Minibinder design against the Pseudoclavibacter head-to-tail stopper

Target, the head-to-tail stopper from Pseudoclavibacter: MSLHMPFAPGVVRLRAKTKTDPYSKAPVGEDWKNPDREVIAGAAVLTVNSTDPADPLRKRVISTKNLTLPPTADVVDTDRIEYGGKVYTIDGEIQRDTNPFTGDTLAATAILRGSNG

Starting binder: SEEEMRRETVEYIKEVLEDAKKYDGEFQFSVYAILHDMNKDAPHLALMKKMRELVRLIREKGEVITAKDLIEILEKVLAQN

Structure prediction before any mutation:
């Protein structure tokens, strides 16, 4: 057991509002001007550093952020995460892995990508 | 066997206790991350009586637990028969 996941206060889920066609009610786009905000209590953020294998001459360090959330957190792949004054996108899928012995899901996990990527 | 799993459970809880002792007592952990990590480390122990009691006591702290409180819970569970 390694207790690496410190509590991270101030993790906020951002969700674009949806514009709809007034007649068909079909979505017509995302509106990020004033996104819906939800503070996610109990989150943890861990920064993991690694060497960039694509740049052996420069020894560049790549930092990724691993996010752990309550299993019931209302977060989907298209949401963004605000933390530490920066906005991140979710890289890939949110994982809600189950315990194969109990069937329980104890967390939702995600990899965060910086706002410029 | 059940007796082997009981011994493994005690040994695992002792490992968590020793890891928690490396932190200042005021250090704060996410309860969800602790429970997630235990589930990944030892998913097969989740139904053991001591593990269920440990999880129950940790959850009673809410969403955040200090290292001091976690140590107290771990020691309490280890002392139970």
């Amino acid at each position: 057991m390694s207790l690496h996941m410190p509590f991270a206060p101030g993790v906020v889920r951002l969700r674009a509002k949806t514009k709809t066609d007034p007649y068909s009610k079909a979505p017509v786009g995302e509106d990020w001007k004033n996104p819906d905000r939800e503070v996610i209590a109990g989150a943890a953020v861990l920064t993991v550093n690694s060497t960039d294998p694509a740049d052996p001459l420069r020894k560049r360090v790549i930092s990724t952020k691993n996010l752990t959330l309550p299993p019931t957190a209302d977060v989907v792949d298209t949401d963004r995460i605000e933390y530490g004054g920066k906005v991140y996108t979710i890289d890939g899928e949110i994982q809600r892995d189950t315990n194969p012995f109990t069937g329980d899901t104890l967390a939702a996990t995600a990899i965060l990508r910086g706002s410029n990527g | 066997s059940e007796e082997e799993m009981r011994r493994e459970t005690v040994e695992y809880i002792k490992e968590v206790l020793e890891d928690a002792k490396k932190y200042d007592g005021e250090f704060q952990f996410s309860v969800y991350a602790i429970l997630h990590d235990m589930n990944k480390d030892a998913p097969h122990l989740a139904l053991m009586k001591k593990m269920r009691e440990l999880v129950r006591l940790i959850r009673e702290k809410g969403e955040v637990i200090t290292a001091k409180d976690l140590i107290e819970i771990l020691e309490k569970v280890l002392a139970q028969n």

All structures, and all judgments of whether a mutation helped, hurt or preserved binding, were computed rather than measured.

Round 1 tried S30D+R59Y+E63W, which ranked far worse than the starting baseline. Binder S30 had hydrogen-bonded to the backbone of target G42, E63 had rested on target A41, and R59 had grazed target L106. The variant could not be placed reliably. Aspartate may fit poorly so near the target backbone, but no mutation was isolated.

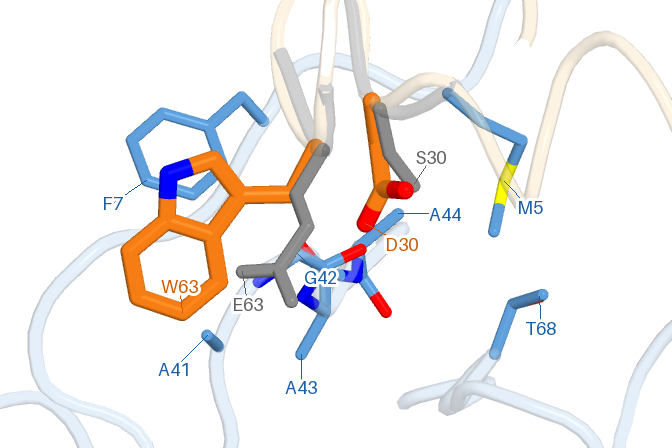
S30D+E63W overlaid on the baseline pose near target A41 and G42, with old side chains gray, new ones orange and target residues blue. These views use one predicted model apiece and draw its polar contacts as dashes; only those that persist from model to model count as bonds in the text.

In round 2, Y32D+L47M also ranked far worse. Binder Y32, in helix 2, had lain against target G42, P70 and P71, and binder L47 against target T102. No dependable complex emerged. Aromatic rings stack well on prolines, so a short, charged replacement plausibly cost packing.

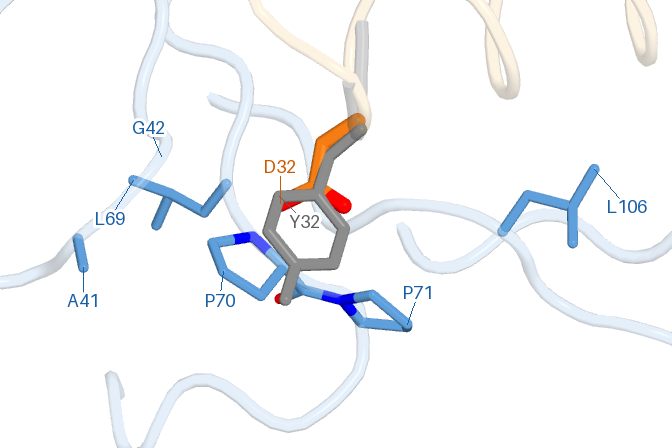
Y32D overlaid on the baseline pose beside target G42, P70 and P71.

Round 3, E15D+Y32F+E63D, ranked about level with the baseline and was not kept. Binder F32 retained the tyrosine's partners and added target L69, suggesting that the hydroxyl was dispensable here. Binder D63 touched target A41 and G42, while position 15 lost a faint contact with target M1.

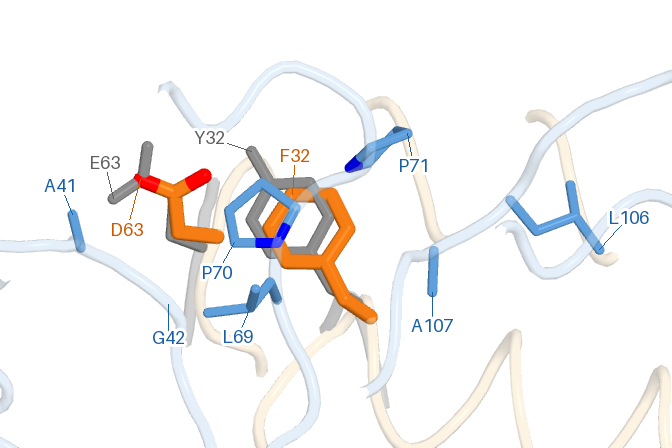
Y32F+E63D with target A41, G42, L69, P70 and P71.

D19N+N39L+E63K ranked far worse in round 4. Binder D19 had hydrogen-bonded to the backbone of target L3, binder N39 had done so to target N99, and binder E63 had met target A41. Without a credible model of the variant, the loss could not be traced to one site.

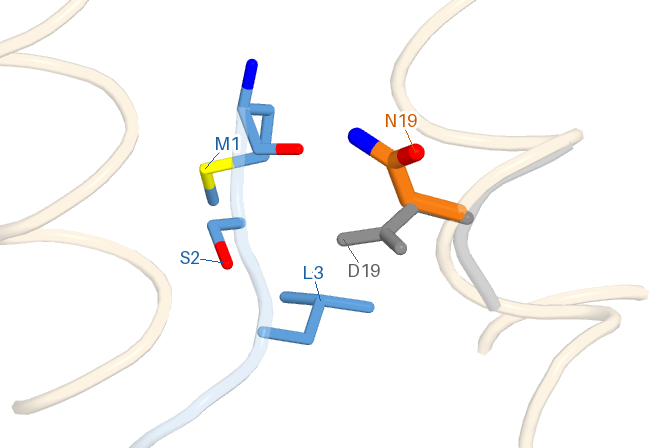
D19N overlaid on the baseline pose near target M1, S2 and L3.

Round 5 brought Q28R+N39L+E63D, which ranked better and became the baseline. In strand 1, binder R28 kept the backbone hydrogen bond to target F7 and added packing against it, a role suited to arginine's long side chain. Binder L39 gave up target N99 but stayed on L106, and binder D63 only brushed target A41 and G42. Elsewhere, binder Y32 gained target L69 and binder L47 gained target F101. The added packing may have outweighed the lost hydrogen bond.

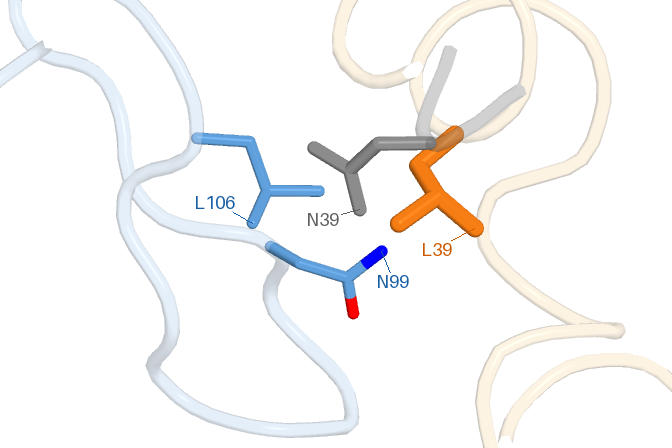
N39L beside target N99 and L106.

In round 6, A33V+R59Q ranked worse. Binder A33 had sat against target M5 and T68, whereas valine met only T68. Position 59 skimmed target L106 both before and after. This suggested, without proving, that a branched side chain fitted position 33 less well than alanine.

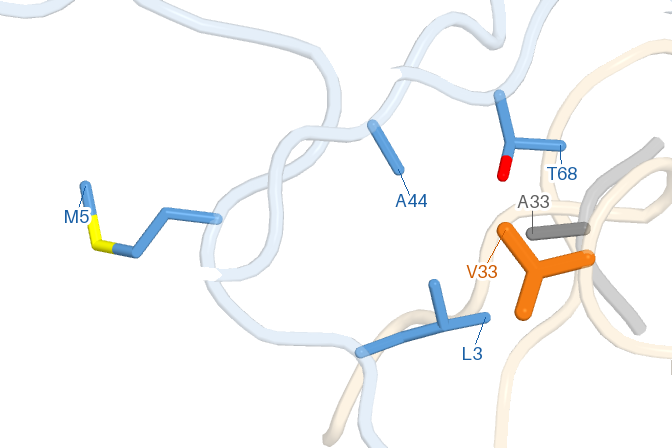
A33V among target L3, M5, A44 and T68.

Round 7, V16I+Y32F, ranked far worse. Binder V16 had lightly touched target M1 and L3, while binder Y32 had covered target G42 and L69 through P71. The variant's placement was uncertain. Y32F had been tolerated in round 3, so V16I or the changed background may have mattered, but the contacts gave no explanation.

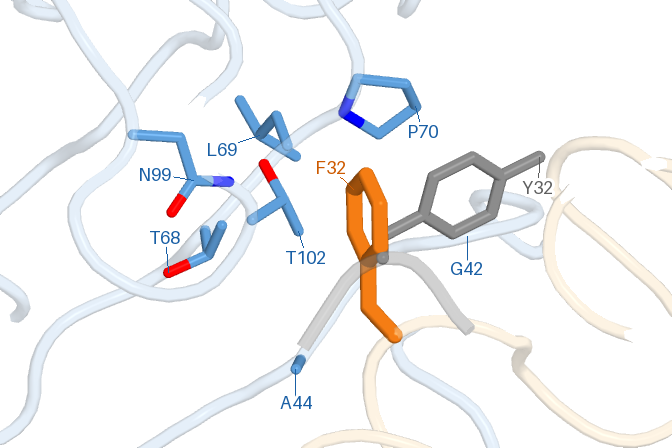
Y32F near target G42, T68, L69 and P70.

S30T+Y32E+V64L, in round 8, ranked far worse too. Binder S30 had bonded to target G42 and nestled against A44, and binder V64 had packed against target F7. No reliable arrangement was found. Extra bulk at either site could have been responsible, as could replacing the ring at position 32 with a charge.

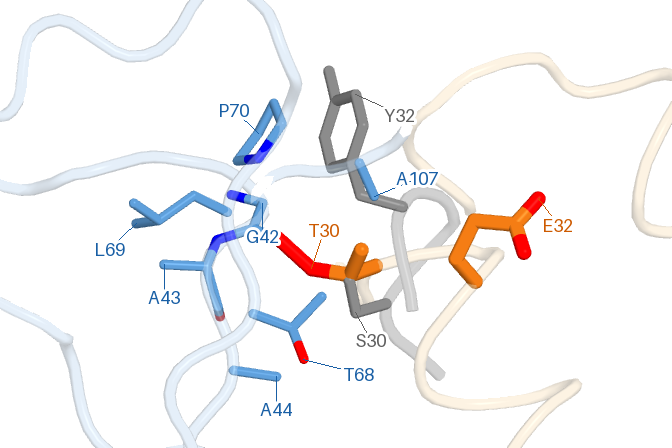
S30T+Y32E near target G42, A44, L69 and P70.

Round 9 tested D19S+A20L, which ranked better, and both mutations were carried forward. In helix 1, binder D19 had contacted target S2 and bonded to the L3 backbone, whereas serine merely grazed target M1. Binder L20 had no steady partner, where alanine had brushed target L3. These thinner contacts did not explain the gain.

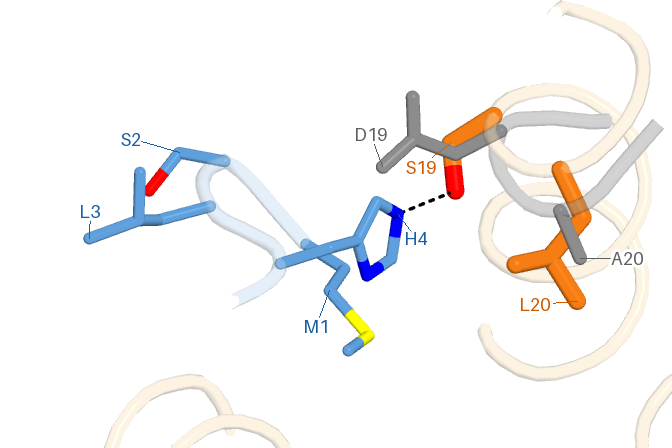
D19S+A20L beside target M1 through H4.

With S30Y+A46S, round 10 ranked far worse. Binder A46, in helix 3, had only skimmed target N99 and T102, while binder S30 had sat close against target G42 and A44. Crowding by tyrosine seemed the likelier cause, though there was no trustworthy model to confirm it.

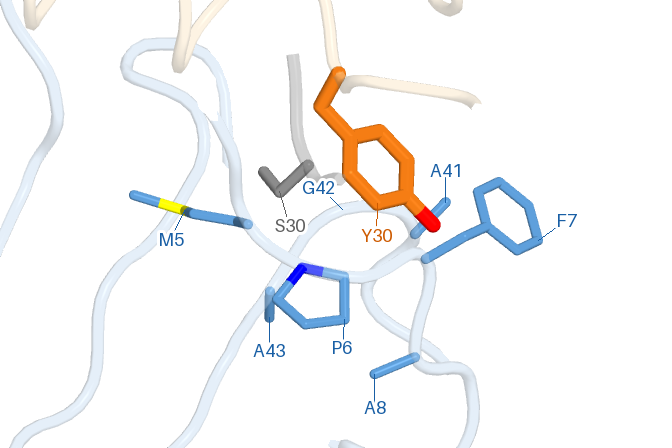
S30Y near target M5, F7 and G42.

Round 11, A46K+R59N, likewise ranked far worse. Both binder residues had been peripheral, A46 near target N99 and T102 and R59 near target T105 and L106. Such light contacts did not account for the lack of a convincing complex, although lysine may have put a charge somewhere poorly solvated.

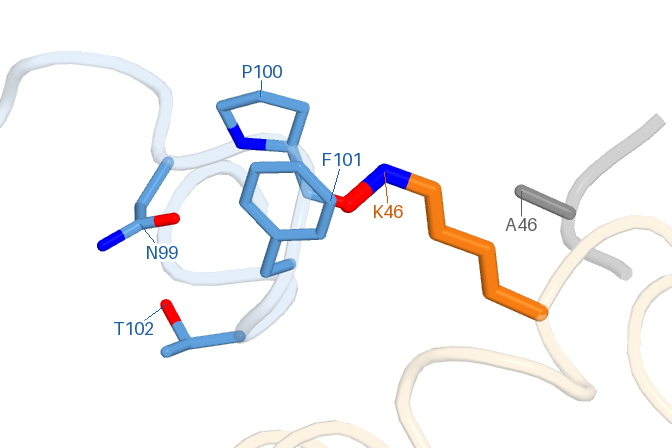
A46K beside target N99 through T102.

In round 12, Y12L+E15I+S30F ranked far worse. Binder Y12 had packed against target M1, which binder E15 also grazed, and the variant could not be positioned with confidence. Phenylalanine at position 30 added bulk and removed the hydroxyl that bonded to target G42, a plausible cause alongside the helix 1 changes.

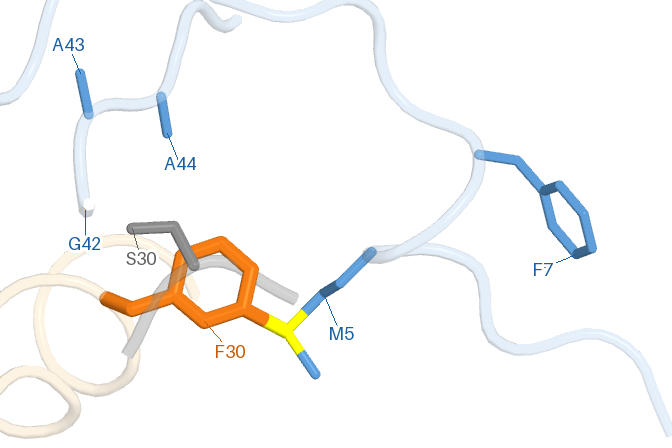
S30F near target F7, G42 and A44.

Round 13 combined L20A+L39N+A46F, ranked better and became the baseline. The two reversions restored binder A20, lightly touching target L3, and binder N39, now hydrogen-bonded to target D97 and N99. Binder F46 packed against target N99 and L106, where alanine had scarcely reached the surface. Binder H36 lost target A107 but gained a hydrogen bond to D97, and binder S19 gained one to the target L3 backbone. The ring may have supported the polar network around asparagine, though its effect was not isolated.

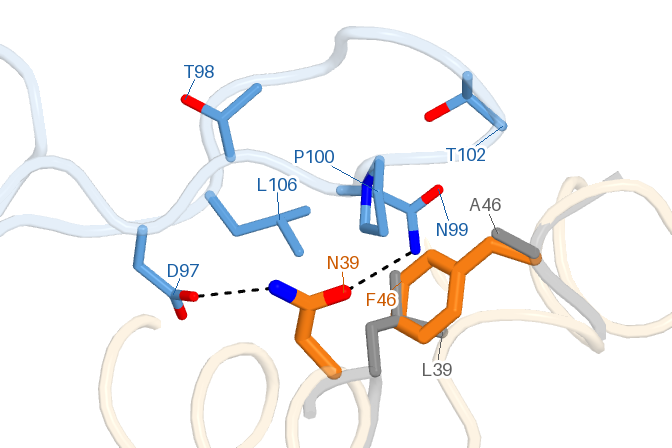
L39N+A46F with target D97, N99 and L106.

E15V+S19Y+S30I ranked far worse in round 14. Binder E15, S19 and S30 had hydrogen-bonded to the target backbone at M1, L3 and G42, respectively. The variant had no dependable placement. Valine and isoleucine side chains cannot form such bonds, and tyrosine probably held its hydroxyl too far out to replace serine's.

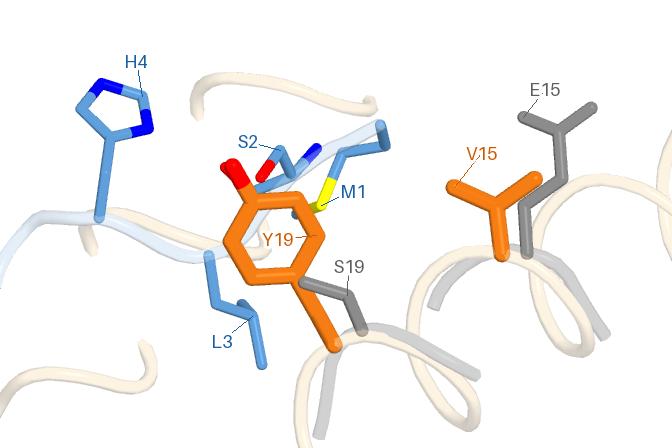
E15V+S19Y overlaid on the baseline pose beside target M1 through H4.

Round 15 tried Y32M+D41Y and ranked far worse. Binder Y32 had covered the patch around target P70, and binder D41 had touched target M1. Flexible methionine may have been a poor substitute for a flat ring, or tyrosine may have crowded the target's N-terminus, but the model was too uncertain to say.

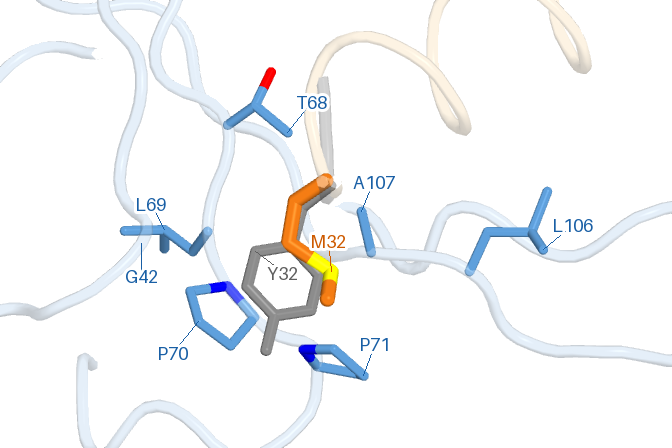
Y32M near target G42, L69, P70 and P71.

In round 16, S30D+A33T ranked far worse. No reliable complex was predicted. Aspartate again replaced the serine bonded to target G42, while threonine put a branched side chain where alanine had met target M5 and T68. Both mutations echoed earlier losses, and either could have contributed.

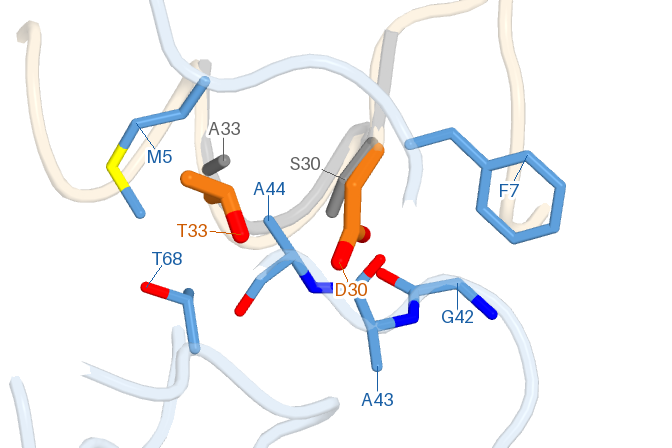
S30D+A33T overlaid on the baseline pose near target M5, G42 and T68.

The best design came from round 13 and carried D19S+Q28R+A46F+E63D. It ranked far better than the start and had a confidently predicted interface.

Its sequence: SEEEMRRETVEYIKEVLESAKKYDGEFRFSVYAILHDMNKDAPHLFLMKKMRELVRLIREKGDVITAKDLIEILEKVLAQN

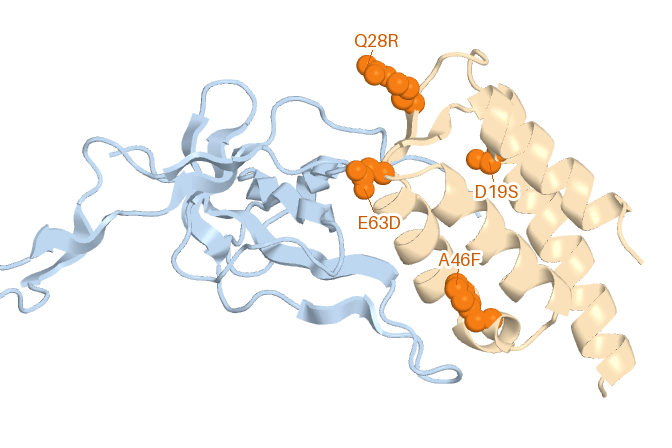
The final complex, with the target pale blue, the binder pale orange and side chains that differ from the start as orange spheres.

The predictions favored a close fit along binder strand 1 and helix 2: backbone pairing from R28 to target F7, a small hydroxyl at position 30 for target G42, an aromatic ring at 32 against target P70 and P71, and alanine at 33 against target M5 and T68. Every variant that replaced S30, removed the ring at 32 or added branching at 33 ranked worse or far worse. Those changes looked best avoided, although each came with other mutations.

Around target D97 through L106, the preferred design combined hydrogen bonds from binder H36 and N39 with hydrophobic packing from binder L35, P43, F46 and L47, though leucine at 39 had also been tolerated. Binder R59 ended up in a salt bridge with target D104, and no variant replacing it, or putting serine or lysine at 46, held its rank.

At the target's N-terminus, the favored arrangement used binder E15, S19 and Y23 for hydrogen bonds to the backbone, with binder Y12, V16 and F29 packing around target M1 and L3. Binder positions 19, 20 and 63 allowed some variation, but the predictions were best with compact residues there: serine, alanine and aspartate, respectively.